# A minibinder for a Sphingobium polymerase nucleotidyl transferase domain-containing protein

Target sequence: MKSEFEKAFSEAESRSFPPFLPTAQESTPFNSTPYVTNIAAIKAGAALADRAELMERFVETVEGLPDIAIRPVFALLGGSAIGPKIDPNDLDCVVFYEAIEGFNAGAIPDFQKLSRLRRIDLRLIPWDTDPILAAKALSYFSTLYVKNRNELNIVRGLVIVDVRQ

Starting binder, 88 residues: SEALSDEELDKLVDSLLPRLKTLLNEYKEYKKNEEKYKESGEDEEMKAYFKRRAKILESTVKDLNELYPDSPDVQDLAEFAKEVKDII

A model of the two together, with the target as the first chain:
């Protein structure tokens, strides 16, 4: 399973994250968007290496979440940074989290604003309260991040990053 | 994104200050118990953890200072973040 995710991610990255890998005879969860990687691969420069500055900011954002008593579980990455755009200005991401001792939801708005100033358009969604809410949020952001805005029929890819350590 | 009002900037400074203070307090507690972590083989992991947190906070404050270089509160925060990083 991890090896299948790694193989699919490498191929998808080389092809600018298409909705489905064109070499597959049929689509599966492994050979289609969102493609799965992990934070260790990003830190090692093995994943998303052509986005190194944005990935450095993303890793710092995720690793800063414990300061507000949030344990990040995984992130969904999207927008123009996940695709062929030459110099994307920012990264769209939603981090699904577990609250830990000392958590105060009132800290989230300022954390998100600081992250945005550092080019990471962060949203924080609880993972550990209601699985239907989490599933709906994941579906909603997946739809939102692939939405064609002002570009003709361009379907943007999605990445899931396992950020557990 | 658009420029922050003075009130919005003050809120961000106020949100970062307790994170820096908490980090420093946690580091001091770690140092009081450092022998325990050396005995369990966790000392190097704890050192890396605190250094990483300090670097992230300093980097965050530095970016804020580059955006608002004339704010005395941001200047003071940047000086404190550098001091915390140097201690850890």
């Amino acid at each position: 399973m991890k090896s299948e995710f790694e193989k699919a991610f490498s191929e998808a990255e080389s092809r600018s994250f298409p909705p489905f890998l064109p070499t597959a005879q049929e689509s599966t969860p492994f050979n289609s968007t969102p493609y799965v990687t992990n934070i260790a691969a990003i830190k090692a420069g093995a994943a998303l290496a052509d986005r190194a500055e944005l990935m450095e900011r993303f890793v710092e954002t995720v690793e800063g979440l414990p300061d507000i008593a949030i344990r990040p579980v995984f992130a969904l990455l999207g927008g123009s940074a996940i695709g062929p755009k030459i110099d994307p200005n920012d990264l769209d991401c939603v981090v699904f989290y577990e609250a830990i001792e000392g958590f105060n939801a009132g800290a989230i708005p300022d954390f998100q604003k600081l992250s945005r100033l550092r080019r990471i358009d962060l949203r924080l969604i609880p993972w550990d309260t209601d699985p239907i809410l989490a599933a709906k949020a994941l579906s909603y952001f997946s739809t939102l991040y692939v939405k064609n805005r002002n570009e003709l029929n361009i379907v943007r890819g999605l990445v899931i990053v396992d950020v557990r350590q | 994104s658009e420029a922050l009002s003075d009130e919005e900037l003050d809120k961000l400074v106020d949100s970062l200050l307790p994170r820096l203070k908490t980090l420093l307090n946690e580091y001091k507690e770690y140092k009081k118990n450092e022998e325990k972590y050396k005995e369990s083989g966790e000392d190097e992991e704890m050192k890396a953890y605190f250094k990483r947190r300090a670097k992230i906070l300093e980097s965050t404050v530095k970016d804020l200072n580059e955006l608002y270089p004339d704010s005395p509160d941001v200047q003071d925060l940047a000086e404190f973040a550098k001091e915390v990083k140097d201690i850890i």

The site is a helical surface of the target, with hydrophobic F111, L114 and L117, acidic E60, E63, D67 and D110, and basic R57, K113 and R118. The binder meets it mainly through its helices 1 and 2.

All structures and effects of edits here are computed, not measured. Each design is compared with the parent sequence, meaning the best one so far.

## Helix 2 beside the target's L117 and R118

True or false: with S to N at position 59, does the binder lose some of its hold on the target?

Prediction: False; it is expected to bind better, and the edit joins the parent sequence. The binder's S59 hydrogen-bonds to target R57, E60 and R118, whereas N59 bonds only to E60 and rests against it. Binder T60 also loses its hydrogen bond to target R118. The longer amide may fit E60 better, though the contacts alone do not explain the gain.

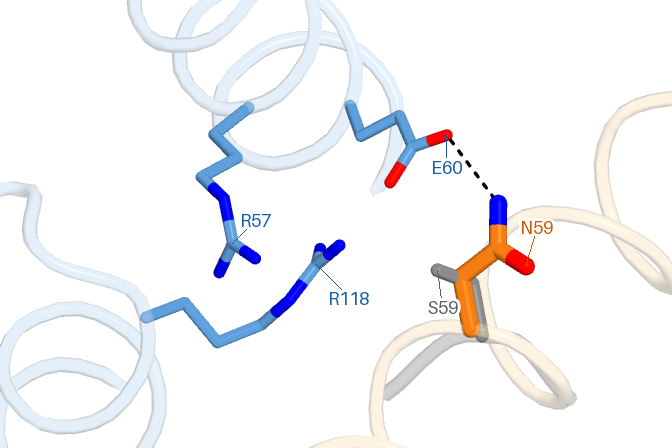
S to N at position 59, with the old side chain gray, the new one orange, and target R57, E60 and R118 blue. The close-ups each come from a single predicted structure, whose polar contacts are dashed; a bond that most other predictions lack is treated as absent in the text.

May I ask whether L to H at position 67 is bad news for binding?

Prediction: No, neither good nor bad in the model, so the parent sequence stays. Histidine lies against target L117 as leucine does, suggesting that its ring can cover the same surface. Added contacts from binder K11 to target D110 and binder T60 to target L114 bring no evident benefit.

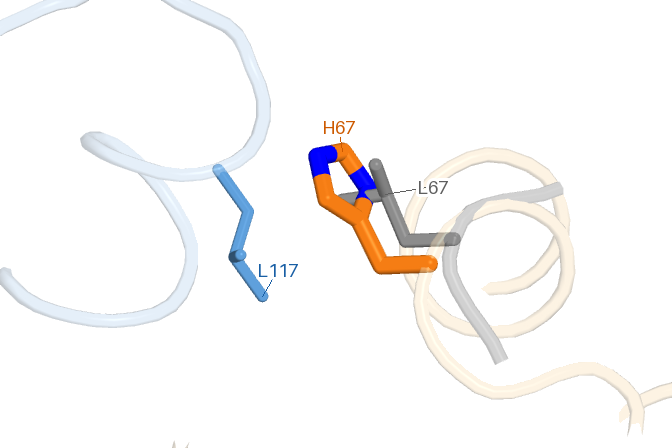
L to H at position 67, beside target L117.

Assume D to S at position 63 is introduced. Is binding predicted to drop?

Prediction: Yes, it is predicted to drop, and the aspartate is kept. Binder D63 forms salt bridges with target R57 and R118. Serine still touches R118 and hydrogen-bonds to it, but a neutral hydroxyl is probably a poor substitute for a negative charge between two arginines.

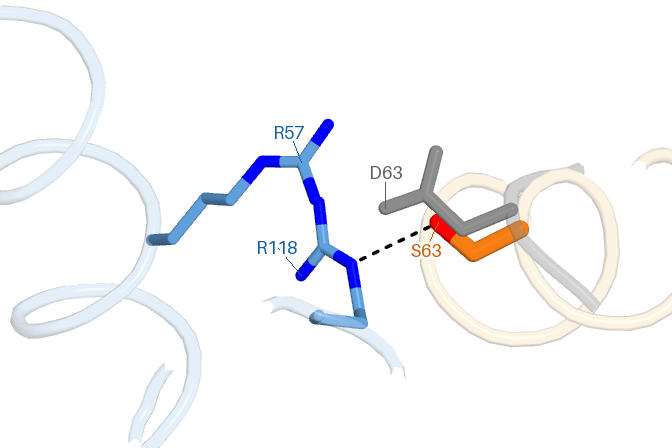
D to S at position 63, with target R57 and R118.

## The N-terminal loop and the two helices

How do L to Y at position 4 and L to K at position 57 rate as a combined modification?

Prediction: Very harmful to modelled binding, most likely; neither is kept. In the binder's loop, L4 only grazes target L117 in the parent sequence, while Y4 lies against target K113 and L117 and hydrogen-bonds to the K113 backbone. On helix 2, K57 turns a faint contact with target D67 into a salt bridge. These apparent gains do not explain the loss, and neither edit can be singled out.

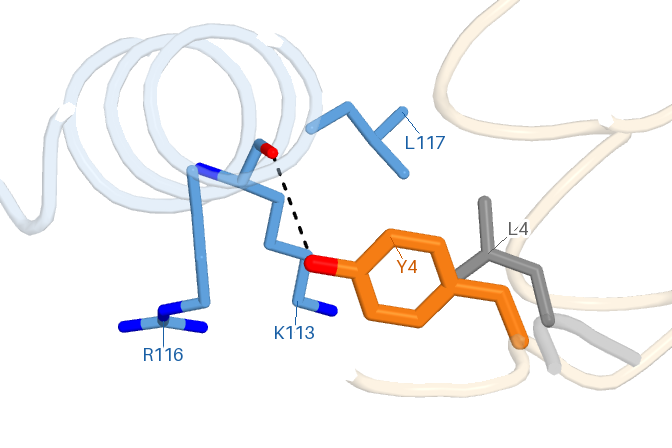
L to Y at position 4, with target K113, R116 and L117.

Is the design with K to M at position 31 predicted to bind more strongly?

Prediction: No, it appears comparable, and the parent sequence is unchanged. Neither side chain makes lasting contact with the target from this part of helix 1, which may be why removing the charge matters little.

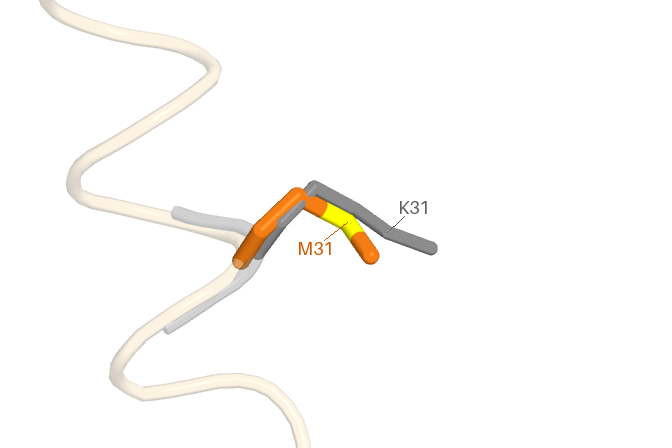
K to M at position 31, with no target residue near enough to draw.

Should S to A at position 40 and T to S at position 60 go into affinity maturation?

Prediction: No; together they seem to undermine computed binding. Binder position 40, on helix 1, has no stable target contact either way. On helix 2, T60 rests on target R118, while S60, a methyl group smaller, only brushes target L114 and R118. Elsewhere, binder L4 gains contact with target L117, and binder L12 loses contact with target K113. Looser packing at position 60 is a plausible cause, but that edit is not tested alone.

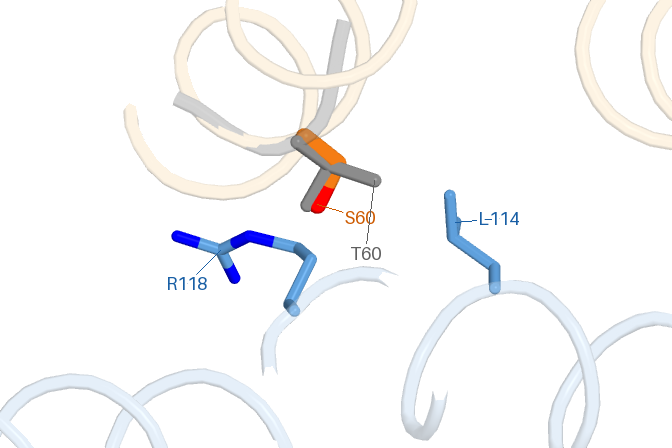
T to S at position 60, with target L114 and R118.

True or false: with L to Y at position 12 and I to H at position 56, does the binder fall short of the parent sequence?

Prediction: True, it is expected to bind far less well, and both edits are dropped. Binder L12 nestles among target D110, K113 and L114, and binder I56 lies against target E60 and E63. The edited binder cannot be placed reliably, so its contacts are unknown. Tyrosine may be too bulky, or histidine a poor match for isoleucine's shape, or both.

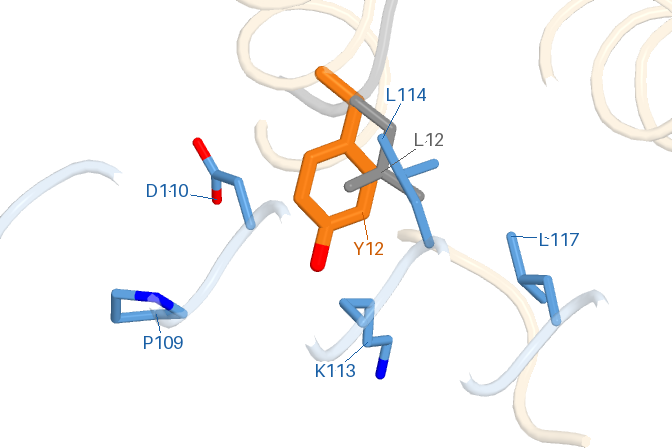
L to Y at position 12, among target P109, D110, K113, L114 and L117.

Might R to A at position 19, together with D to V at position 63, be bad news for binding?

Prediction: Yes, very bad news in the model, and neither is carried forward. Binder R19 forms a salt bridge with target D67 and leans on target F111, while binder D63 pairs with target R57 and R118. No dependable arrangement emerges for this design. Alanine and valine cannot form salt bridges, so losing charge pairs on both helices probably contributes, in unknown shares.

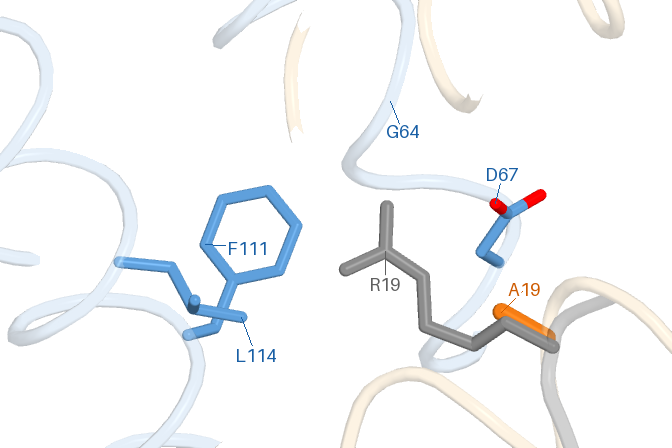
R to A at position 19, overlaid on the parent sequence's pose, with target G64, D67, F111 and L114.

Suppose A to N at position 3 is introduced. Is binding predicted to fall?

Prediction: No, it is predicted to stay level, and alanine remains. This binder loop position has no persistent contact with the target before or after, so the new amide seems to find no partner.

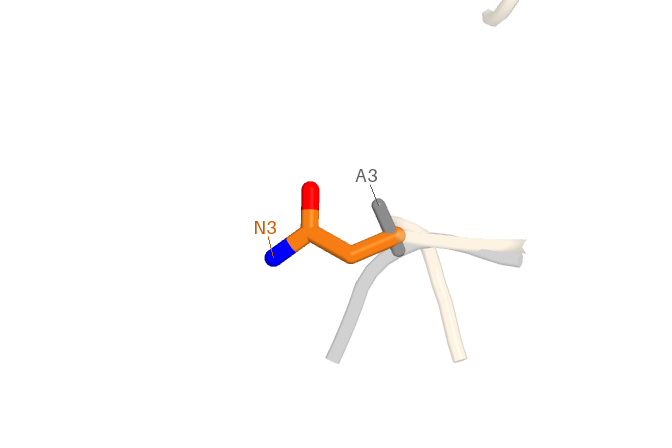
A to N at position 3, with no target residue within drawing range.

## Along helices 1 and 2

How would you rate K to S at position 11 combined with L to F at position 64?

Prediction: Beneficial to modelled binding, most likely, and both enter the parent sequence. On helix 1, K11 by now only skims target D110, whereas the shorter S11 hydrogen-bonds to it. On helix 2, L64 hardly reaches target L117, whereas the larger F64 settles against it. The hydrogen bond, the fuller hydrophobic contact or both could account for the gain.

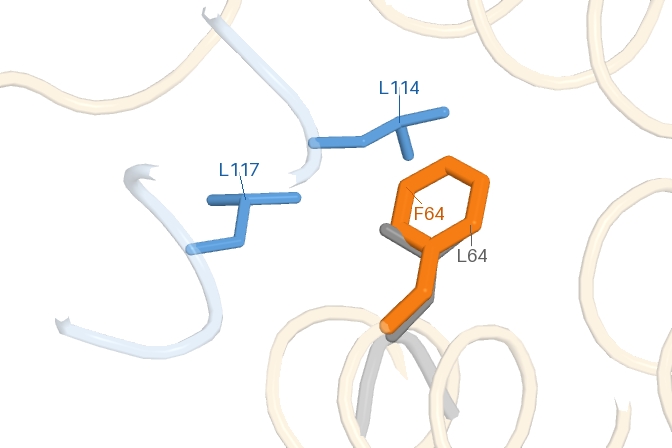
L to F at position 64, with target L114 and L117.

Is K to L at position 47 predicted to strengthen binding?

Prediction: No, the design appears comparable to the new parent sequence, which stays. Neither residue engages the target steadily from this part of helix 2, so leucine presumably has no target surface to bury.

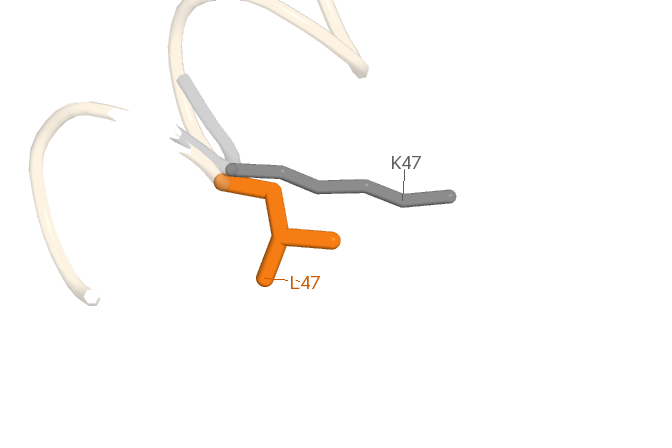
K to L at position 47, with no target residue close enough to show.

Should M to K at position 46 go into affinity maturation?

Prediction: Optional; computed binding seems unaffected, and methionine is retained. Like its neighbour on helix 2, this position has no regular target contact in either form, and the added charge forms no lasting salt bridge across the interface.

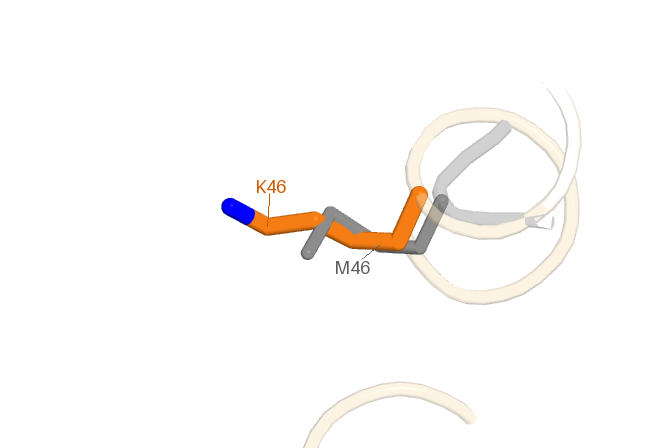
M to K at position 46, too far from the target for any of its residues to be drawn.

True or false: with L to M at position 67, does the binder hold the target less well?

Prediction: False; it is expected to bind about as well, and leucine stays. Methionine keeps the contact with target L117, and binder F64 gains one with target L114. Since leucine, histidine and methionine all cover L117 with similar outcomes, this position seems tolerant of shape.

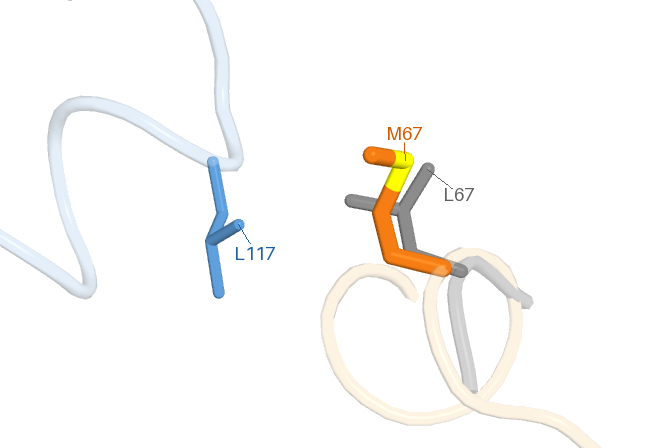
L to M at position 67, beside target L117.

## Helix 1 facing the target's D67, F111 and L114

May I ask whether R to T at position 19 spells trouble for binding?

Prediction: Yes, serious trouble in the model, so arginine is kept. Binder T19 still touches target D67, but loses both the salt bridge to it and the contact with target F111. Arginine probably suits this spot because it combines positive charge with a long side chain that can lie against an aromatic ring. Threonine offers neither, and nor does the earlier alanine.

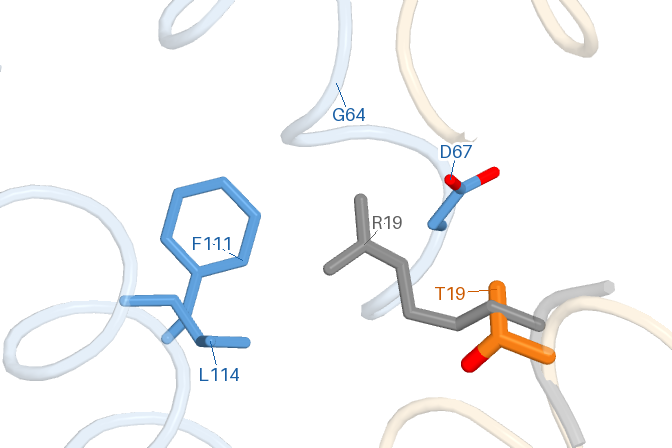
R to T at position 19, with target G64, D67, F111 and L114.

Assume L to E at position 16 is introduced. Is binding predicted to drop?

Prediction: Yes, it is predicted to drop sharply, and the edit is discarded. Binder L16 makes a leucine-to-leucine contact with target L114. With glutamate, the binder's placement is too uncertain to read contacts from. A likely reason is the cost of burying a carboxylate against a hydrophobic side chain.

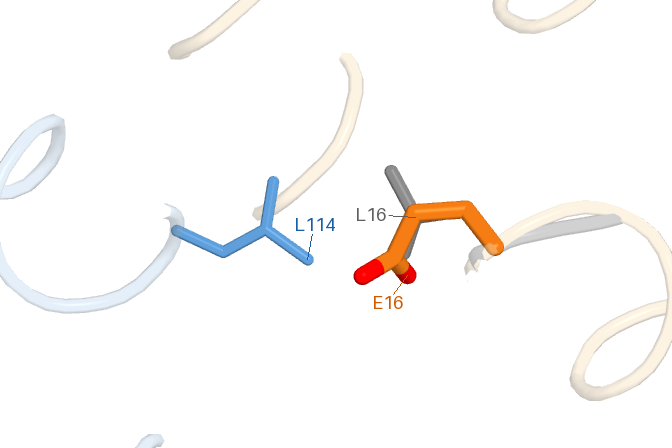
L to E at position 16, overlaid on the parent sequence's pose, with target L114.

## The whole interface

The best design carries K to S at position 11, S to N at position 59 and L to F at position 64. It is predicted to bind far better than the starting binder, with a confidently modelled interface.

Final sequence: SEALSDEELDSLVDSLLPRLKTLLNEYKEYKKNEEKYKESGEDEEMKAYFKRRAKILENTVKDFNELYPDSPDVQDLAEFAKEVKDII

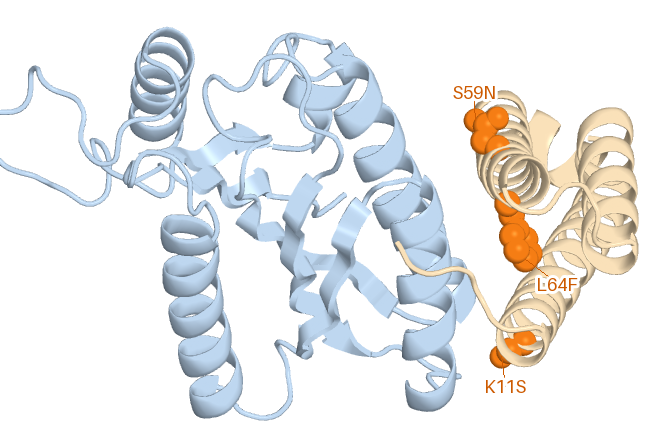
The final complex, with the target pale blue, the binder pale orange and side chains that differ from the start as orange spheres.

What does this target want from a binder?

The predictions favor hydrophobic cover for target L114 and L117, supplied by binder L12, L16, F64 and the more tolerant position 67. Around it, they favor matched charges: binder R19 at target D67 and F111, and binder D63 between target R57 and R118. Neutral hydrogen-bond donors also fare well, with binder N59 at target E60 and binder S11 at target D110, although S11 and F64 are only tested together.

The predictions argue against a negative charge at binder position 16 and short, uncharged side chains at 19 or 63. Paired edits suggest, less surely, keeping binder L4, L12, I56, L57 and T60. The edits at positions 3, 31, 46 and 47, which lack lasting target contacts, offer no predicted gain.